# Mutating a nanobody against a YwqH-like protein

The target was a YwqH-like family protein from Bacillaceae, or possibly one domain of it: MQENQMLIASLNREKAVLQSQIQANLEKIQRLRQAKTNIAHEQGEFWSQKRLISEPDLSSAWIGKHANEFKNIRTNVEQSYMAINTQQVENILSDIEQKIAQLESINNGYSNSIASINYQISLL

The starting nanobody, numbered sequentially along its chain, was: QVQLVESGGGLVQPGGSLRLSCAASGSISLPILMGWYRQAPGKQRELVAHISLRGVTGYADSVKGRFTISRDNAKNTVYLQMNSLKPEDTAVYYCNEAIKAVLRRRRGGGDDPDSWGQGTQVTVSS

The two are predicted to dock like this:
Amino acid sequence: MQENQMLIASLNREKAVLQSQIQANLEKIQRLRQAKTNIAHEQGEFWSQKRLISEPDLSSAWIGKHANEFKNIRTNVEQSYMAINTQQVENILSDIEQKIAQLESINNGYSNSIASINYQISLL
Amino acid sequence: QVQLVESGGGLVQPGGSLRLSCAASGSISLPILMGWYRQAPGKQRELVAHISLRGVTGYADSVKGRFTISRDNAKNTVYLQMNSLKPEDTAVYYCNEAIKAVLRRRRGGGDDPDSWGQGTQVTVSS
Repeated sequence: MQENQMLIASLNREKAVLQSQIQANLEKIQRLRQAKTNIAHEQGEFWSQKRLISEPDLSSAWIGKHANEFKNIRTNVEQSYMAINTQQVENILSDIEQKIAQLESINNGYSNSIASINYQISLL
Repeated sequence: QVQLVESGGGLVQPGGSLRLSCAASGSISLPILMGWYRQAPGKQRELVAHISLRGVTGYADSVKGRFTISRDNAKNTVYLQMNSLKPEDTAVYYCNEAIKAVLRRRRGGGDDPDSWGQGTQVTVSS
């Protein structure tokens, strides 16, 4: 009788620690999802600024050595801008998604441990 | 199928210390809730300390402050550090799965020799 009460109290304390760890991870996941949303907004800002790099229009009226040099520089800047906005952003988003999946996996393990603890309490 | 082997007992003077070990054989992990028990001659076996997988502990009042239970999950081993030993601590000490021990006692089979290891004798005598 007293032994059962001691064991149940210890199992409930362990369950409380696991529940607190789950909640901390859920808060981390929420912050990571907010970061994804913020990055998507900044990516839209980068796309809107691309037009400023692409203008003015360098038509056939811009001919000669200096016009060709300017067109080459603009093309290089556009390609670098596209690379930053596409590849680096995608790498960051992939890292965030991987971290979220890791935290969800950890929380699933904690939930399984809680289920085992609840079962053991039910036997006592 | 988990075989538990107790060791570390001996003869000590009052005030002395001993460290008991409980090792699981093979690669099988220790159960979630492990306990140290003791049985003095002519007395019933009693739980003196228990520990969960994540290190939550509990102690009988008679040993609180003097005994410390710990576990090393990588070694599949549970320990009982016994300090400030008294003659009334003299007993055979056993480890077991705490949940199974409760369930077996309810069925009347708690004294079955196959349910318990050989134990380790602790004798505190001047």

All structures and binding effects here were computed rather than measured.

Variant 1. Next to the starting nanobody, the variant with Ile99→Val and Leu103→Gln in CDR3 was predicted to bind far better, and it became the baseline. The start had no reliable binding position, but now Val99 nestled against the target's Gln120, Leu123 and Leu124, while Gln103 rested on Leu123. Valine suits such greasy neighbors, though the gain could not be assigned to either mutation alone.

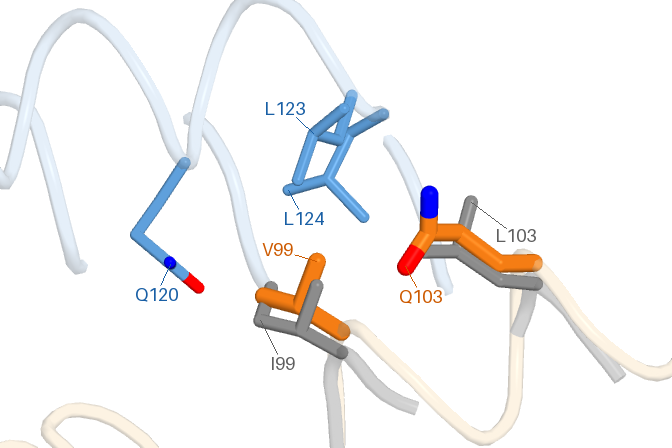
Ile99→Val and Leu103→Gln by target Gln120, Leu123 and Leu124, with old side chains gray, new ones orange and target residues blue. The close-ups each come from a single predicted structure, whose polar contacts are dashed; some don't hold up in repeat predictions, and the text doesn't count them.

Variant 2. With Leu33→Ile in CDR1, predicted binding was impaired, so leucine stayed. Both side chains touched the target's Leu7 and Leu11, and new contacts even appeared elsewhere, including a salt bridge from binder Arg54 to target Glu14. The contacts did not explain the loss; perhaps isoleucine's earlier branch point fitted less comfortably.

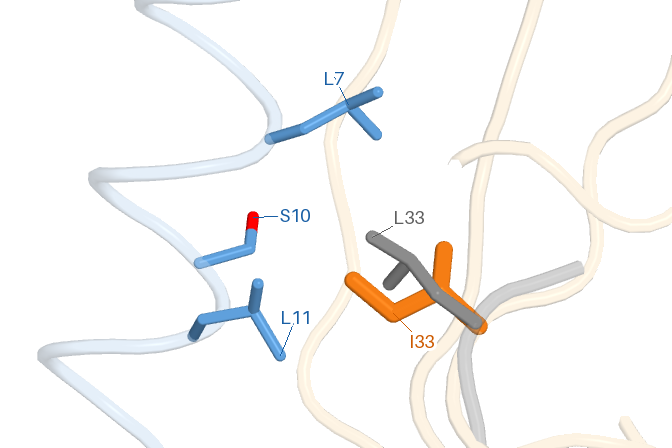
Leu33→Ile beside target Leu7, Ser10 and Leu11.

Variant 3. Judged against the baseline, Val99→Ala conferred greatly diminished binding in the model and was dropped. Valine had reached the target's Gln120, Leu123 and Leu124, whereas the alanine variant could not be placed with confidence. A lone methyl group was probably too little to fill that space.

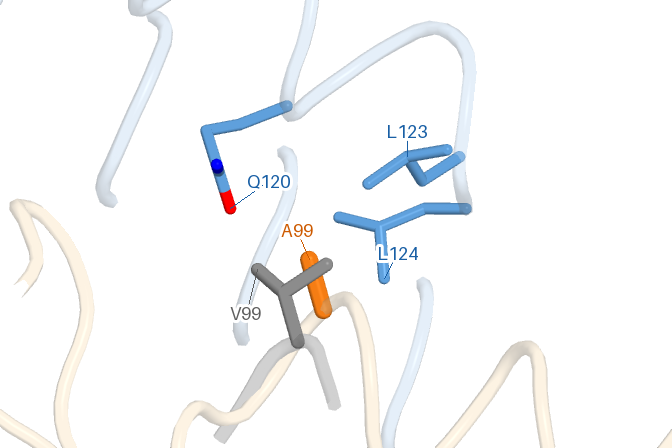
Val99→Ala near target Gln120, Leu123 and Leu124.

Variant 4. Given Val102→Ser in CDR3, the variant was expected to roughly equal the baseline, and it was not adopted. Valine's hydrophobic contact with target Leu124 gave way to a hydrogen bond from serine to target Asn4, apparently an even trade.

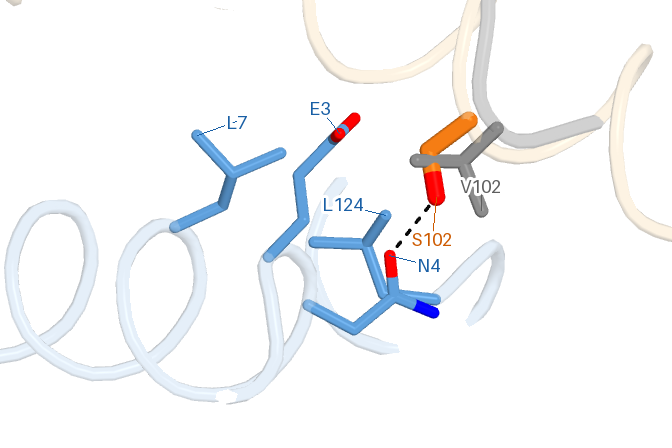
Val102→Ser among target Glu3, Asn4, Leu7 and Leu124.

Variant 5. Checked in silico, Arg105→Lys with Arg106→Tyr in CDR3 looked like a major downgrade, and both were discarded. Arg105 had formed a salt bridge with target Glu3, while Arg106 had lain against target Leu124 and hydrogen-bonded to the backbone of Leu123 and Leu124. The variant had no trustworthy placement, and this pair alone could not show which mutation was responsible.

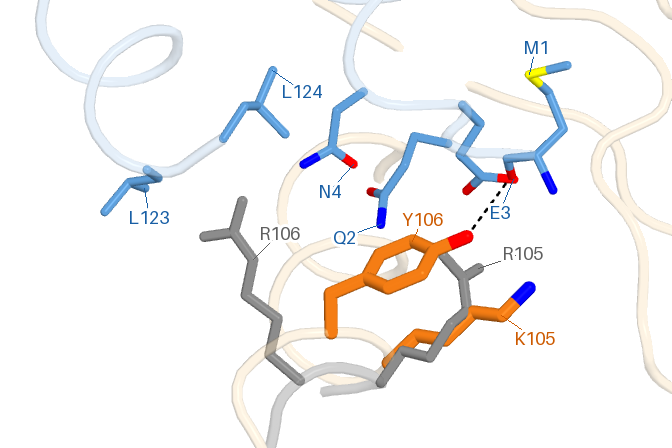
Arg105→Lys and Arg106→Tyr near target Glu3, Asn4, Leu123 and Leu124.

Variant 6. From what the model said, Val56→Ala in CDR2 likely diminished binding, so valine remained. It had spanned the target's Ser10, Arg13 and Glu14, while alanine reached only Ser10. Valine's extra carbons presumably covered the stems of the two charged side chains, and a new salt bridge from binder Arg54 to Glu14 did not make up the difference.

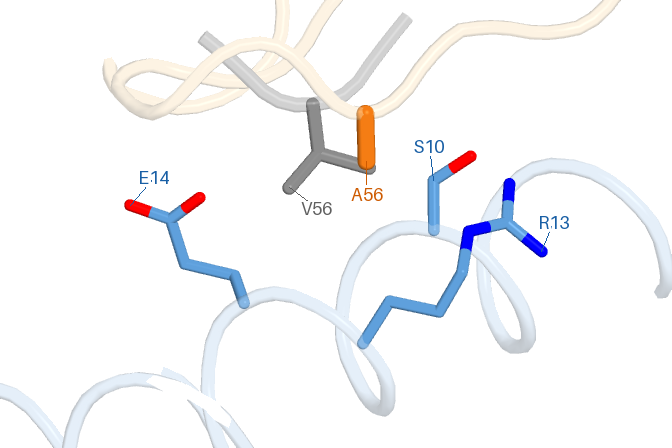
Val56→Ala facing target Ser10, Arg13 and Glu14.

Variant 7. Next to the baseline, the Arg54→Asn variant in CDR2 was predicted to bind better, and it was carried forward. Arginine had leaned on the target's Glu14 and Leu18, with a backbone hydrogen bond to Glu14. Asparagine kept that bond, added another to Glu14 and touched Val17 in place of Leu18. Its short amide seemed well placed for the glutamate, even though binder Ile32 lost contact with target Ser116.

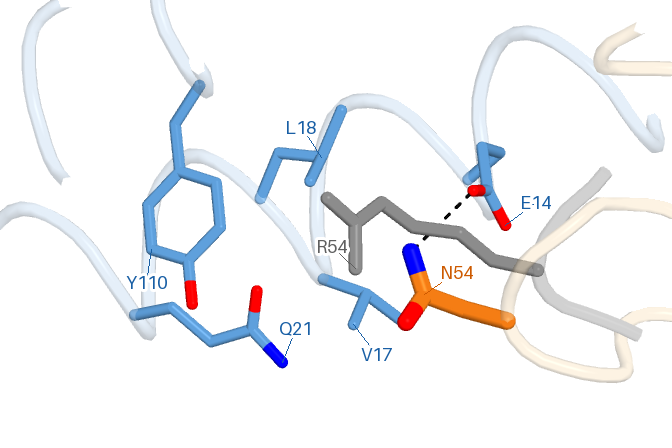
Arg54→Asn near target Glu14, Val17, Leu18 and Gln21.

Variant 8. With Ile32→Pro in CDR1 and Leu53→Phe in CDR2, predicted binding was severely impaired, and neither was kept. Ile32 had sat against target Ile117, but proline only grazed Gln120, and Phe53 lost leucine's faint contact with target Glu14. Binder Ser52, Asn54 and Val56 also each lost a contact, suggesting that one or both mutations had unsettled CDR2.

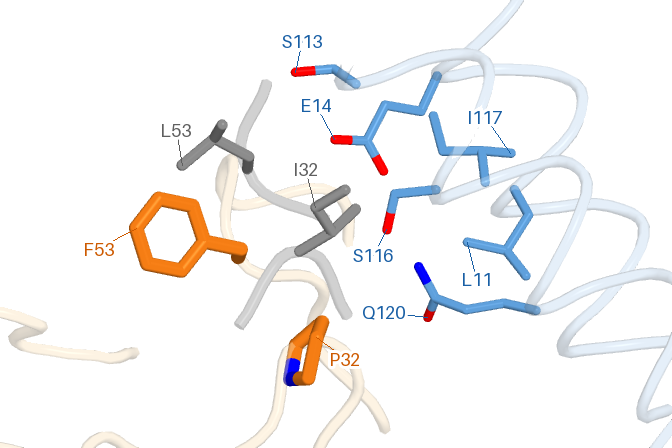
Ile32→Pro and Leu53→Phe near target Glu14, Ile117 and Gln120.

Variant 9. Judged against the baseline, Arg105→Lys alone conferred essentially no change in modelled binding, and arginine stayed. The salt bridge to target Glu3 faded to a glancing contact, so it appeared dispensable. That cast suspicion on Arg106→Tyr, or the combination, in variant 5, although the baseline had since changed.

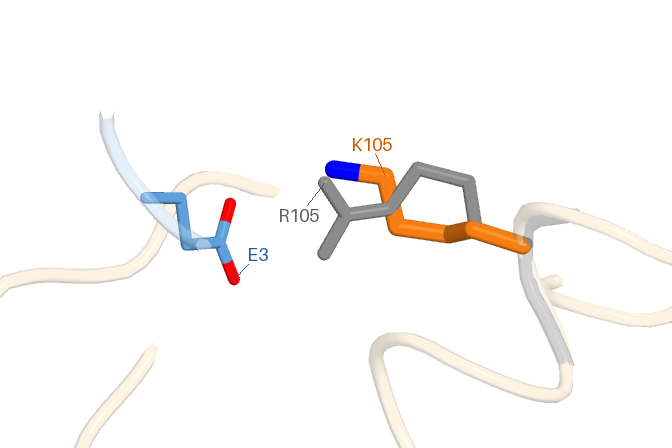
Arg105→Lys beside target Glu3.

Variant 10. Given Tyr59→Trp in CDR2 and Val99→Leu, the variant was expected to fall short of the baseline, and it was set aside. Either ring at position 59 only brushed target Met6. Leu99 kept the target's Gln120 and Leu124 but swapped Leu123 for Leu11, and binder Val102 and Gln103 gained contacts. The longer side chain may have shifted CDR3 unfavorably, but the tryptophan could also have been at fault.

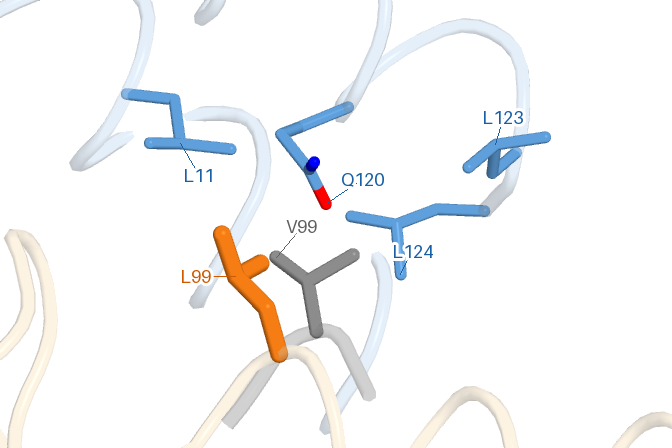
Val99→Leu among target Leu11, Gln120, Leu123 and Leu124.

Variant 11. Checked in silico, Asn54→Phe looked like a downgrade, so asparagine was retained. The backbone hydrogen bond to target Glu14 survived, but the second bond was lost, and the ring touched Leu18 instead of Val17. That resembled arginine's pattern and suggested that a compact polar group mattered more here than bulk.

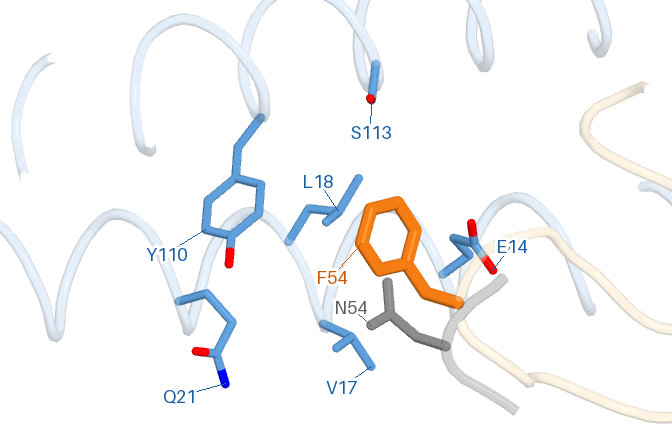
Asn54→Phe near target Glu14, Val17, Leu18 and Gln21.

Variant 12. From what the model said, Val102→Ser with Arg106→Ser likely had little effect on binding, and the baseline stood. Position 102 traded contacts with the target's Glu3 and Leu124 for hydrogen bonds to Glu3 and Asn4. Ser106 gave up arginine's hold on Leu123 and Leu124 and merely skimmed Asn4. Arginine was therefore not essential in this pairing, hinting that the trouble in variant 5 lay in accommodating tyrosine.

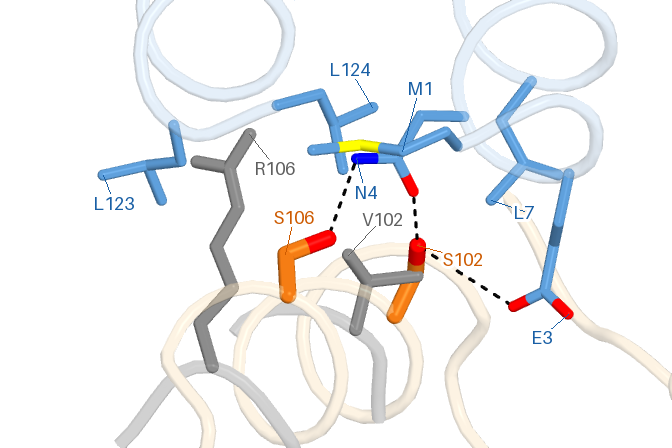
Val102→Ser and Arg106→Ser near target Glu3, Asn4, Leu123 and Leu124.

Variant 13. Next to the baseline, the variant with His50→Met in CDR2 and Val99→Tyr was predicted to bind far worse, and it was dropped. His50 had covered the target's Met6, Leu7 and Ser10 and hydrogen-bonded to Ser10, while Val99 had met Gln120, Leu123 and Leu124. No convincing arrangement remained. Losing histidine's hydrogen bond or crowding valine's space with a ring could each have contributed.

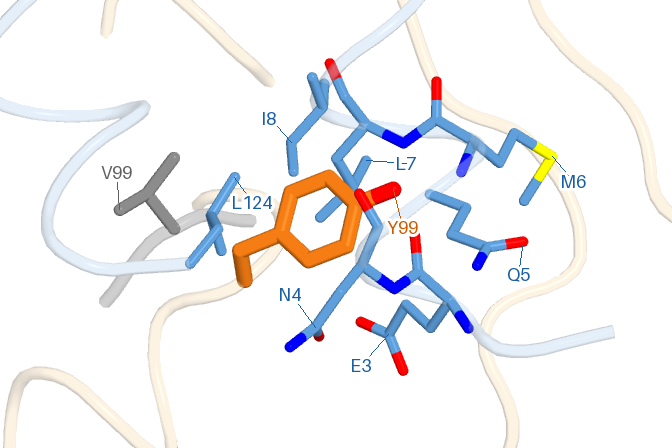
Val99→Tyr laid onto the baseline's pose, with target residues including Asn4, Leu7 and Leu124.

Variant 14. With Ala98→Pro in CDR3, predicted binding was improved, and this became the baseline. Both residues touched target Leu7, so no new partner explained the gain. Proline may have stiffened the base of the loop or fitted the leucine more snugly.

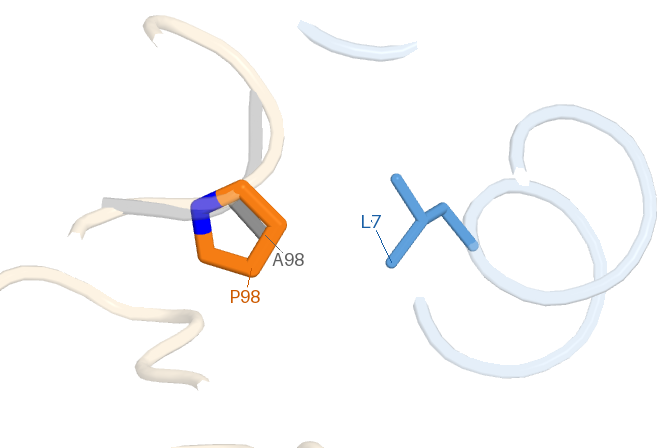
Ala98→Pro against target Leu7.

Variant 15. Judged against the baseline, Ile32→Met with Asn54→Phe conferred sharply diminished binding in the model, and both were rejected. Methionine kept target Ile117 but lost Ser113. Phenylalanine reached the target's Leu18 and Ser113, but gave up Val17 and the hydrogen bonds to Glu14 and Gln21, apart from the backbone bond to Glu14. It had already hurt on an earlier baseline, and methionine may have added to the damage.

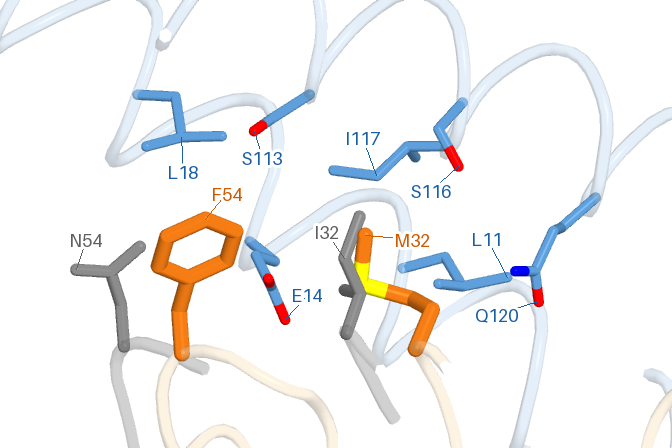
Ile32→Met and Asn54→Phe near target Glu14, Leu18, Ser113 and Ile117.

Variant 16. Given Gly55→Met in CDR2, the variant was expected to bind about as well as the baseline, and glycine stayed. Neither residue made lasting contact with the target, so the added side chain apparently had nothing to grip.

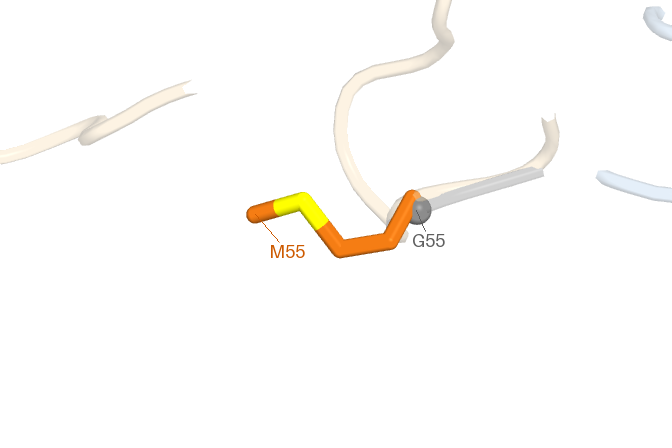
Gly55→Met, with no target residue close enough to be drawn.

Variant 17. Checked in silico, Pro98→Tyr looked like a steep downgrade and was discarded. Proline had rested on target Leu7, but with tyrosine the model found no dependable way to seat the nanobody. A site that accepted alanine and proline probably lacked room for a large ring.

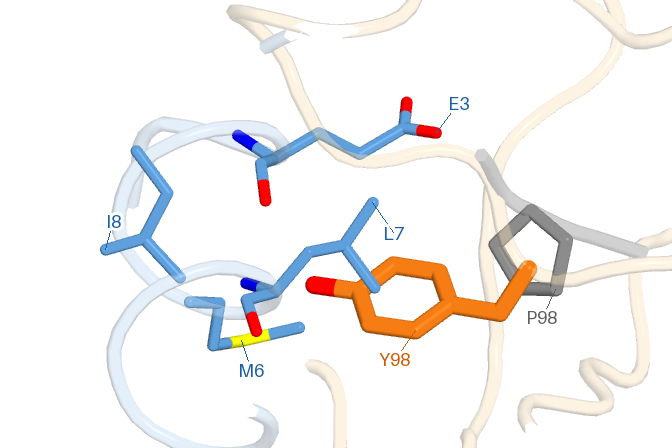
Pro98→Tyr laid onto the baseline's pose, near target Glu3, Met6, Leu7 and Ile8.

Variant 18. From what the model said, Leu33→Ile on the updated baseline likely diminished binding again, so leucine remained. This time isoleucine kept target Leu11 but lost Leu7. Binder His50, Val99 and Arg106 each shed a contact too, while Tyr37 and Val102 gained contacts with target Glu3. Both attempts suggested that leucine's shape mattered as well as its greasiness.

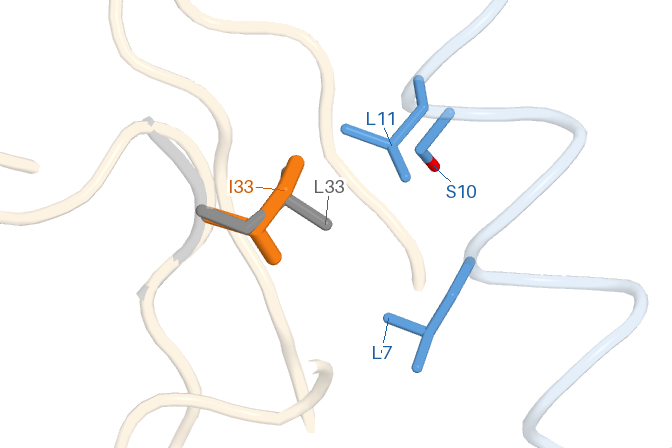
Leu33→Ile in the updated baseline, beside target Leu7, Ser10 and Leu11.

The best design overall was variant 14, carrying Arg54→Asn, Ala98→Pro, Ile99→Val and Leu103→Gln. It was predicted to bind far better than the start, with moderate confidence in its interface.

Its sequence was: QVQLVESGGGLVQPGGSLRLSCAASGSISLPILMGWYRQAPGKQRELVAHISLNGVTGYADSVKGRFTISRDNAKNTVYLQMNSLKPEDTAVYYCNEPVKAVQRRRRGGGDDPDSWGQGTQVTVSS

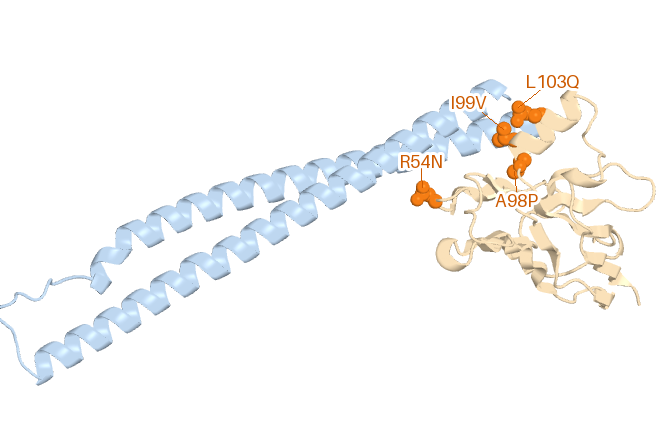
The final complex, with the target pale blue, the nanobody pale orange and side chains that differ from the start as orange spheres.

The predictions favored a binder that covered the target's hydrophobic Leu7, Leu11, Leu123 and Leu124 with closely fitting, modestly sized side chains: leucine at binder position 33, proline at 98 and valine at 99. Along the target helix bearing Ser10, Arg13 and Glu14, they favored valine at 56 and a compact hydrogen-bonding asparagine at 54, which also reached Gln21. Binder Ile32 against target Ile117, His50 against Ser10 and Gln103 against Leu123 looked worth keeping, though these positions were only changed in pairs. Positions 55, 102 and 105 were more forgiving, and 106 accepted serine alongside Ser102.

The predictions argued against shrinking binder residues 56 or 99, putting isoleucine at 33, or placing aromatic rings at 54 or 98. Larger residues at 99 and tyrosine at 106 were also suspect, on the weaker evidence of paired mutations.